# Fitting an antibody to a Geodermatophilaceae ester cyclase

A glutamine on a helix near the C-terminus of this Geodermatophilaceae ester cyclase is touched by four residues of the starting antibody Fv. Leucines lie nearby, while a loop and strand carrying acidic residues extend the site.

Target sequence: MTPEENVAAVRRLVDTCVNAHRADLLDDHVNADVRVHAATPGDSPETVGIEELRAAFRGLRTVLGDLHVTVDDVVAAGDRVVVRWTATGVHTGELAGVPATGRPVRWGGTDVYRLDDGRIAEWWRNDDQAGLLAQLTAVAPA

Starting Fv: VH: QVQLVESGPGRVKPSQTLSLTCTVSGDPLDVLKYKWNWIRQPAGKELEWIGRIPDLFLKSYNPSLKSRVTISVDRSKNEFSLTLNSVTAADTAVYFCGREELYGRIAYWGQGTLVTVSS VL: AIQMTQSPSTLSASVGDRVTITCRASQDVESWLAWYQQKPGKAPKLLIYDASTLQSGVPTRFSGSGSGTEFTLTISSLQPDDFASYYCQQSYGYRTFGRGTKVEIK

Predicted complex (target, then binder):
């Protein structure tokens, strides 16, 4: 697969599984044994497989209404794709003990993907979860 | 100093659901800074990792158990929990909760709680 | 799953002895390897992480070495408190532990 084909594969994952709410189609986009690294530096390389990733995508829907991910920038070389992205949504469900606030949230990250024959084999998530949690725990308006 | 304490029933009947809680004291249950693990050990046997919470959204489970396991968090109570469905005698073990720090190390463990699966 | 093979399963030693325990991974785990000590009826205690880094508060007679598939825990001069079981654990993938090495009084 060329770098351009790998970019297209990652864009299809975002468009289909995230923005079109089709986590049921993850099998077309990632390996069954996909390794997903949490955003924290120093974490071990393998933390997740496809079913846990599917559950994470579905879980996002239950806590963030109108979730949308915009691909801001893409760089590819070899079997690697790097995506800088922004996500927006509305805090509509409980997450990590924080009740829904109904407030808009905006956060982002830079993810690294390793492609294997058109499917994601490994995924390093570097999203700003601390920033997201801070928005979720902000003091409620008077 | 952070302490972890497991609690739950000491005995569960076969085919029922095992539910355990790990209460964290001395430090907040920070799911971004630390990874929260469950581990078990049958009597005289090797340790078996059950699963962990890598971040806000992800769960990571032992493939041999993942169809029966759920790990969840309650930040308001400073607790995290293990649910294991459809238990058998093979699930009899001492269950530990653990706080994982960077480089995959479990630096703090609860003292463990024995769960016996019997009729 | 990544299998961890420890050897020996049991080791008889005297106070003052140099003790070496080996752990082999079924695939390359880089340096994602920890060592734990466990006494009967107690939780494991972390000794070494990242293959060779000593956990804070652990005596310097403990050391770890290796990378990839072969790892060693060494106790340079065995003390009475060191008679226990020792486990390696990899965190490269889904965590797995070795079967343990019991260090007994000779």
């Amino acid at each position: 697969m060329t770098p351009e084909e790998n970019v297209a594969a990652v864009r299809r994952l975002v468009d289909t599984c995230v923005n079109a709410h089709r986590a049921d189609l993850l099998d077309d986009h990632v390996n069954a044994d996909v390794r997903v690294h949490a955003a924290t530096p120093g974490d071990s390389p393998e933390t997740v497989g496809i079913e846990e990733l599917r559950a994470a995508f579905r879980g996002l829907r239950t806590v963030l209404g109108d979730l949308h991910v915009t691909v801001d920038d893409v760089v590819a070389a070899g079997d690697r794709v790097v995506v800088r992205w922004t996500a927006t949504g509305v805090h509509t469900g409980e997450l990590a003990g924080v009740p829904a606030t109904g407030r808009p949230v905006r956060w982002g990250g830079t993810d690294v993907y390793r492609l294997d024959d058109g499917r994601i084999a490994e995924w390093w998530r570097n999203d700003d979860q601390a920033g997201l949690l801070a928005q979720l725990t902000a003091v409620a308006p008077a | 100093q952070v302490q972890l304490v497991e609690s739950g029933p000491g005995r569960v009947k076969p085919s029922q659901t095992l539910s355990l809680t790990c209460t964290v004291s001395g430090d907040p249950l920070d799911v971004l800074k630390y990874k929260w693990n469950w581990i078990r050990q049958p009597a005289g046997k090797e340790l078996e990792w059950i699963g962990r919470i890598p971040d806000l959204f992800l769960k990571s489970y032992n493939p041999s158990l993942k169809s029966r396991v759920t790990i969840s968090v309650d930040r308001s109570k400073n607790e995290f929990s293990l649910t294991l469905n459809s238990v058998t005698a093979a699930d009899t073990a001492v269950y530990f909760c653990g706080r994982e720090e960077l480089y995959g190390r479990i630096a703090y463990w609860g003292q463990g709680t024995l769960v016996t699966v019997s009729s | 799953a990544i299998q961890m093979t420890q050897s020996p399963s049991t080791l008889s030693a005297s106070v003052g002895d140099r003790v070496t325990i080996t752990c082999r991974a079924s695939q390359d785990v880089e340096s994602w390897l920890a060592w734990y000590q466990q006494k009967p009826g107690k939780a494991p205690k972390l000794l070494i992480y990242d293959a060779s880094t000593l956990q804070s508060g652990v005596p310097t007679r403990f050391s770890g070495s290796g990378s990839g598939t072969e790892f060693t825990l060494t106790i340079s001069s065995l003390q009475p408190d060191d008679f226990a079981s020792y486990y390696c654990q990899q965190s490269y993938g889904y965590r797995t532990f070795g079967r343990g090495t019991k260090v007994e009084i000779k």

All structures and binding effects here are computed, and none is measured. HC and LC mark the antibody's heavy and light chains, each numbered sequentially, and residues without a chain label belong to the target. Each step modifies the running best.

## CDR-H2 and CDR-L3

The first step is HC F57Y/K59D. HC Phe57 nestles against Leu60, Leu95, Gln129 and Leu132, while HC Lys59 grazes Val48 and Glu52. The variant ranks far worse and yields no reliable pose. A hydroxyl among leucines or an acid near Glu52 could be responsible.

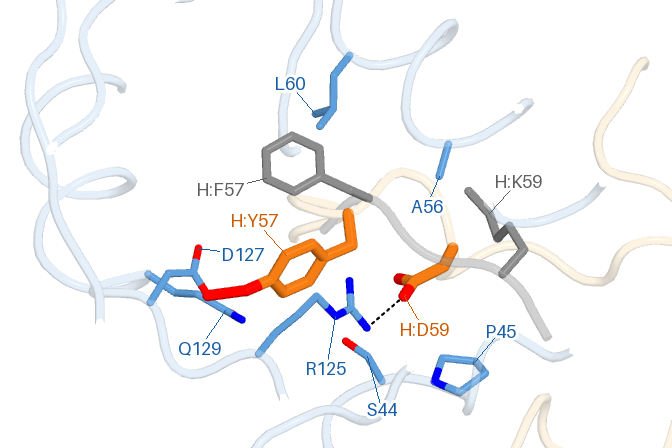
HC F57Y/K59D near Leu60, Arg125 and Gln129, with old side chains gray, new ones orange and target residues blue. Here and below, any dashes link polar atoms that lie close in one sampled model; a bond that most other predictions lack is treated as absent in the text.

Next comes HC R52K with LC Y94L. HC Arg52 brushes Ser44, and LC Tyr94 hydrogen-bonds to the Gly49 backbone. The ranking holds about level, so the starting design stays. The lysine forms a salt bridge with Glu46 and the leucine rests on Glu52, perhaps offsetting the lost hydrogen bond.

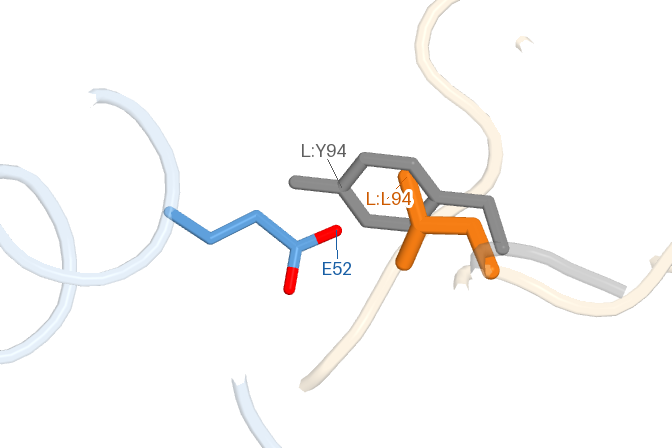
LC Y94L beside Glu52, with the old binder laid onto the new pose.

HC K59S with LC G93S replaces the lightly engaged lysine and a glycine with no steady contact. Predicted affinity is essentially unchanged, and neither is kept. Both serines hydrogen-bond to Glu52, but the pose shifts and HC Asp55 loses its bonds to Arg125 and Gln129, a possible trade-off.

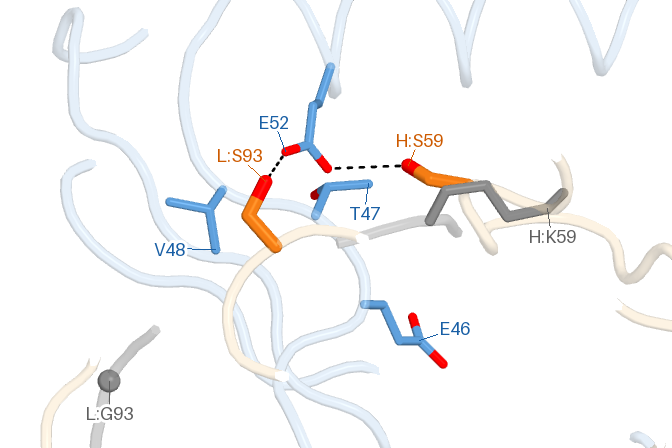
HC K59S and LC G93S near Val48 and Glu52.

HC F57L/L58F swaps two neighbors, the phenylalanine among the target's leucines and a leucine lying against Val48 and Arg125. This ranks better and becomes the running best. HC Leu57 retains Leu60 and Leu132, while HC Phe58 reaches Ala56 and Leu60 as well as Arg125. The pair may cover this nonpolar surface more fully.

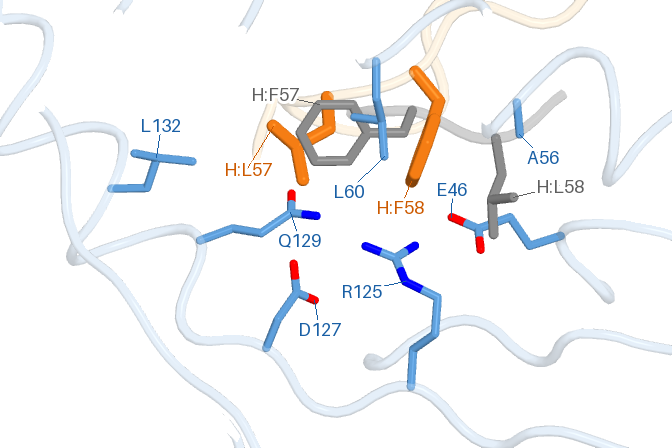
HC F57L/L58F among Ala56, Leu60, Arg125 and Leu132.

## The rim at Ala96 and the patch at Arg35

In HC V31W/S60D, the outgoing valine touches Ala96 and the serine only skims Glu52. Predicted affinity decreases sharply. Neither replacement finds a steady contact. The tryptophan may be too bulky, or the aspartate repelled by nearby acids.

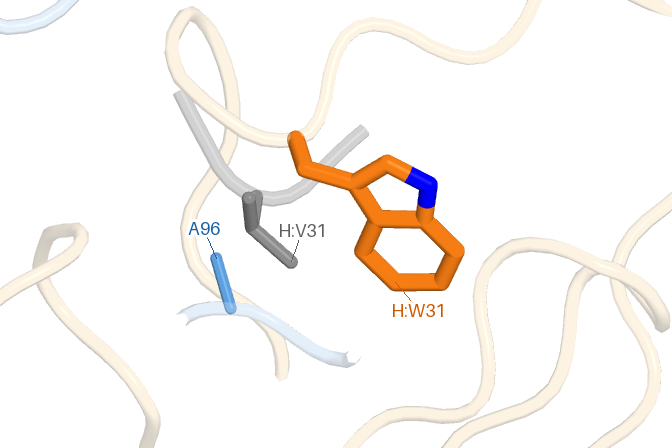
HC V31W next to Ala96.

HC P54L with LC Y92D changes a proline with no stable contact and a tyrosine lying across Arg35, Pro45 and Val48. The pair is computed to be favorable, and both substitutions carry forward. HC Leu54 leans on Glu46, and LC Asp92 forms a salt bridge with Arg35. Added packing and charge pairing could each contribute.

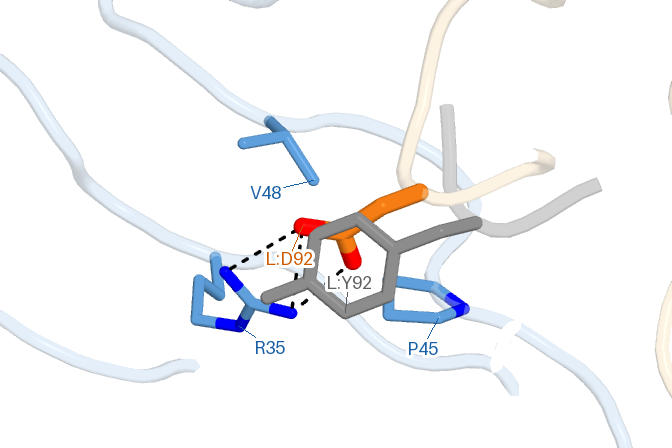
LC Y92D with Arg35, Pro45 and Val48.

LC D92F/G93F replaces that aspartate and a glycine whose backbone now hydrogen-bonds to Pro45. The design ranks lower. The first ring sits on Arg35 and Pro45 and the second on Val48, apparently too little to repay the lost polar bonds.

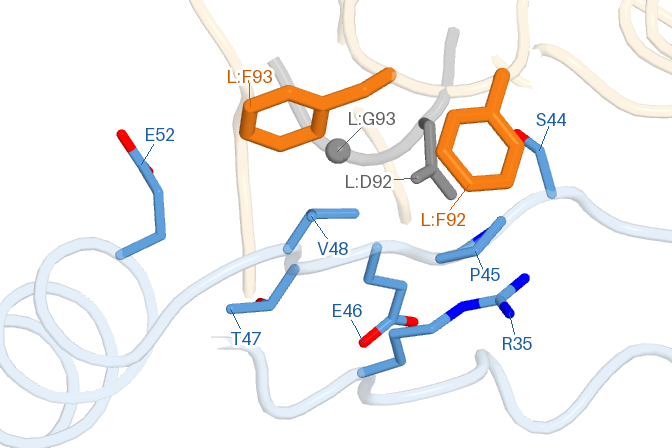
LC D92F/G93F near Arg35, Pro45 and Val48.

HC F58V with LC D28E alters the ring spanning Ala56, Leu60 and Arg125, plus an aspartate at the fringe of Arg35. This variant is expected to be a weaker binder. The valine scarcely reaches Arg125 and the glutamate has no lasting partner. Lost packing at HC 58 is a plausible cause.

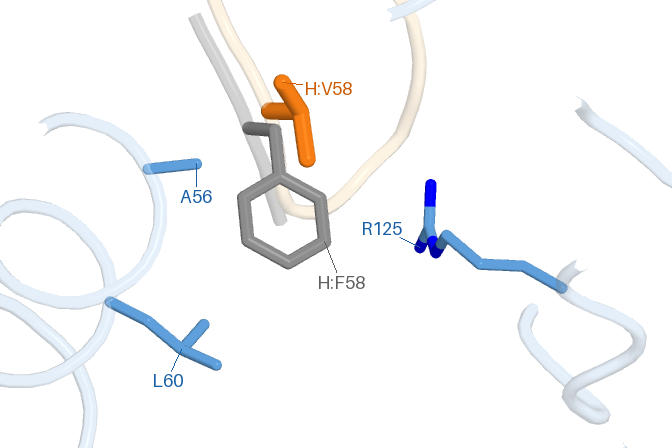
HC F58V facing Ala56, Leu60 and Arg125.

## Around Ser44 and Arg125

The next step is LC S91Y/Y94R. LC Ser91 bonds to Ser44 through its backbone, and LC Tyr94 now lies against Glu52. The ranking barely moves, leaving the running best in place. The new tyrosine keeps the backbone bond and the arginine pairs with Glu52. However, HC Tyr103 and LC Arg95 lose hydrogen bonds to Gly42 and Ser44, which may cancel any gain.

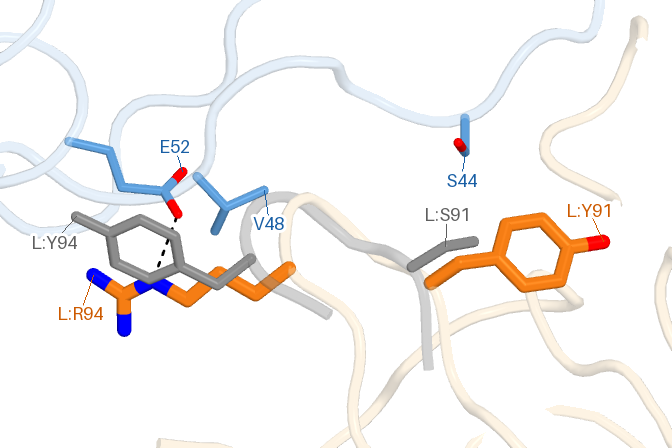
LC S91Y/Y94R near Ser44, Val48 and Glu52.

HC L32M/F58Y changes a leucine resting on Gln129, Ala130 and Leu133, along with the ring beside Arg125. The effect is computed to be neutral, and neither is retained. Each replacement touches the same residues as before, suggesting some latitude at both positions.

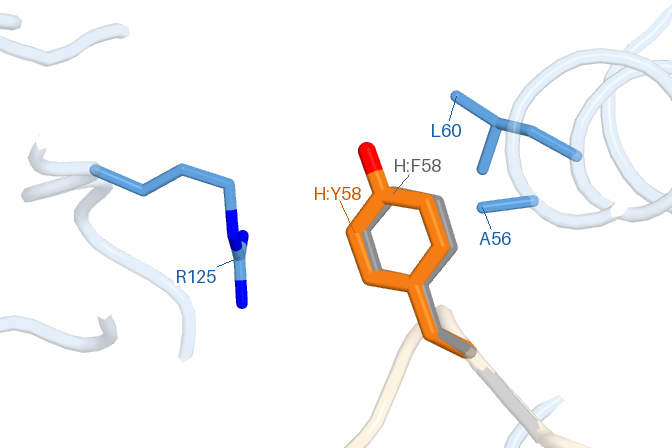
HC F58Y against Ala56, Leu60 and Arg125.

HC F58L with LC D92Y restores two starting residues, replacing the ring on Ala56 and Leu60 and the partner of Arg35. Predicted affinity decreases. The pose shifts, with the leucine on Val48 and Arg125 and the tyrosine by Pro45 and Glu46. As in the other step that removes LC Asp92, the missing salt bridge may matter.

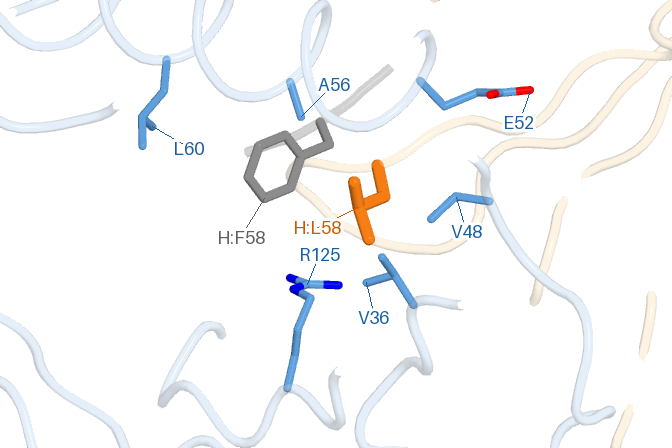
HC F58L among Val48, Ala56, Leu60 and Arg125.

## Gln129 and its neighbors

HC D55E/L56V/L57F spans three adjacent positions. HC Asp55 bonds to Arg125 and Gln129. HC Leu56 contacts Leu95, Gln129, Leu132, Leu133 and Leu136, and HC Leu57 touches Leu60, Leu95, Trp107, Gln129 and Leu132. The trio ranks worse. The phenylalanine stays in hydrophobic company, but the valine gives up the helix leucines and the backbone bond to Gln129. The glutamate keeps its bonds while approaching Asp127, so repulsion may add to poorer packing.

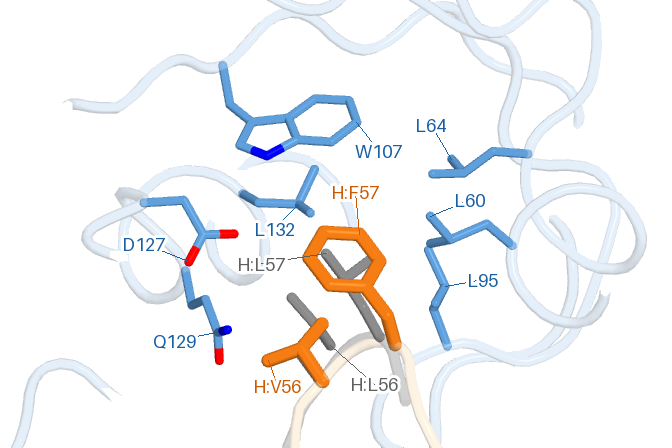
HC L57F and L56V near Leu60, Leu95, Gln129 and Leu132.

HC R52N/L56K replaces an arginine now bonded to the Glu46 backbone and the leucine tucked beside Leu132 and Leu133. The result is computed to be highly unfavorable, with no dependable pose. Burying a lysine among leucines is probably costly, though losing the arginine could also hurt.

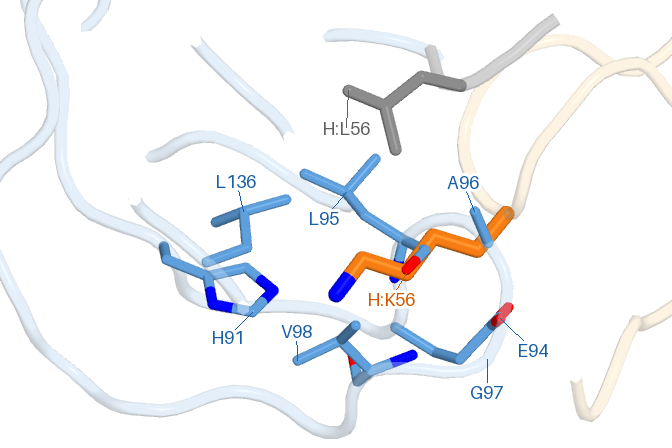
HC L56K near Leu95, Ala96 and Leu136, with the variant laid onto the earlier design's pose.

HC L32F/Y103F changes the leucine on Gln129, Ala130 and Leu133 and the tyrosine bonded to Gly42. It ranks about the same and is set aside. Both phenylalanines preserve those contacts. The Gly42 bond runs between backbones, which may explain why the hydroxyl is dispensable.

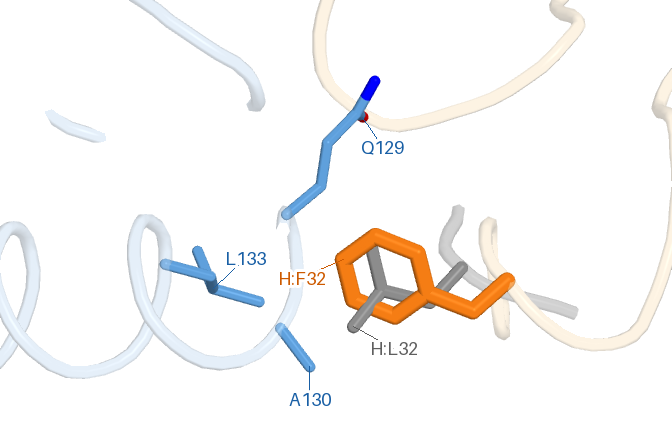
HC L32F beside Gln129, Ala130 and Leu133.

HC L57F/F58L with LC Y94R replaces the leucine by Leu60 and Leu132, the ring by Ala56 and Arg125, and the tyrosine on Glu52. This combination ranks higher and becomes the running best. HC Phe57 regains its original contacts, and HC Leu58 touches Val48. LC Arg94 forms a salt bridge with Asp33 and hydrogen-bonds to Glu46 and Thr47, while HC Arg52 pairs with Glu46.

That polar network may explain the gain. Yet each substitution has already appeared in a variant that did not improve, and the HC pair undoes an earlier favorable swap, so context seems to matter.

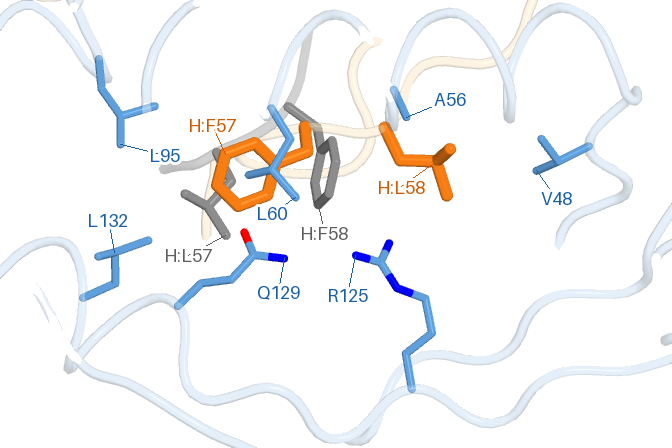
HC L57F/F58L among Val48, Leu60, Leu95 and Leu132.

## What the target wants

This last design is the best overall. It has a confidently modelled interface and ranks far better than the start, from which it differs only by HC P54L and LC Y92D/Y94R.

Final Fv: VH: QVQLVESGPGRVKPSQTLSLTCTVSGDPLDVLKYKWNWIRQPAGKELEWIGRILDLFLKSYNPSLKSRVTISVDRSKNEFSLTLNSVTAADTAVYFCGREELYGRIAYWGQGTLVTVSS VL: AIQMTQSPSTLSASVGDRVTITCRASQDVESWLAWYQQKPGKAPKLLIYDASTLQSGVPTRFSGSGSGTEFTLTISSLQPDDFASYYCQQSDGRRTFGRGTKVEIK

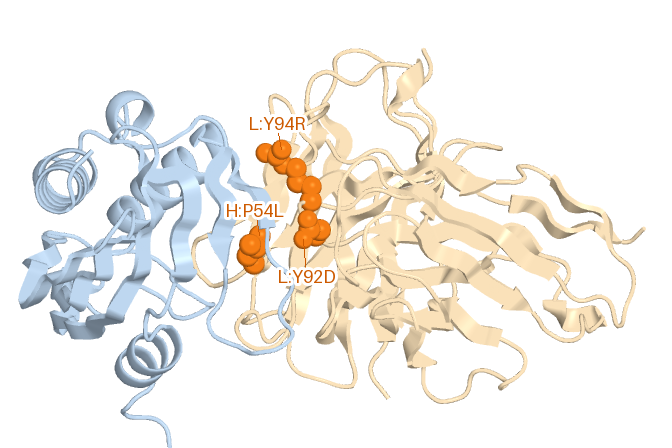
The final complex, with the target pale blue, the binder pale orange and side chains that differ from the start as orange spheres.

The predictions favor a hydrophobic grip around Gln129. That means leucine at HC 56, phenylalanine or leucine at HC 57 and 58 depending on their neighbors, and leucine, methionine or phenylalanine at HC 32. They also favor complementary charges around it: HC Asp55 for Arg125, LC Asp92 for Arg35, HC Lys35 for Asp43, HC Arg52 for Glu46 and, in the final setting, LC Arg94 for Asp33. HC Leu54 adds packing on Glu46, while HC 103 and LC 91 hold the Gly42 to Ser44 loop through their backbones.

The predictions argue against polar or charged groups at HC 56 and 57, valine at HC 56 or 58, bulk at HC 31, acids at HC 59 or 60, and aromatics in place of LC Asp92. Each warning is an inference, since these substitutions always appear alongside others.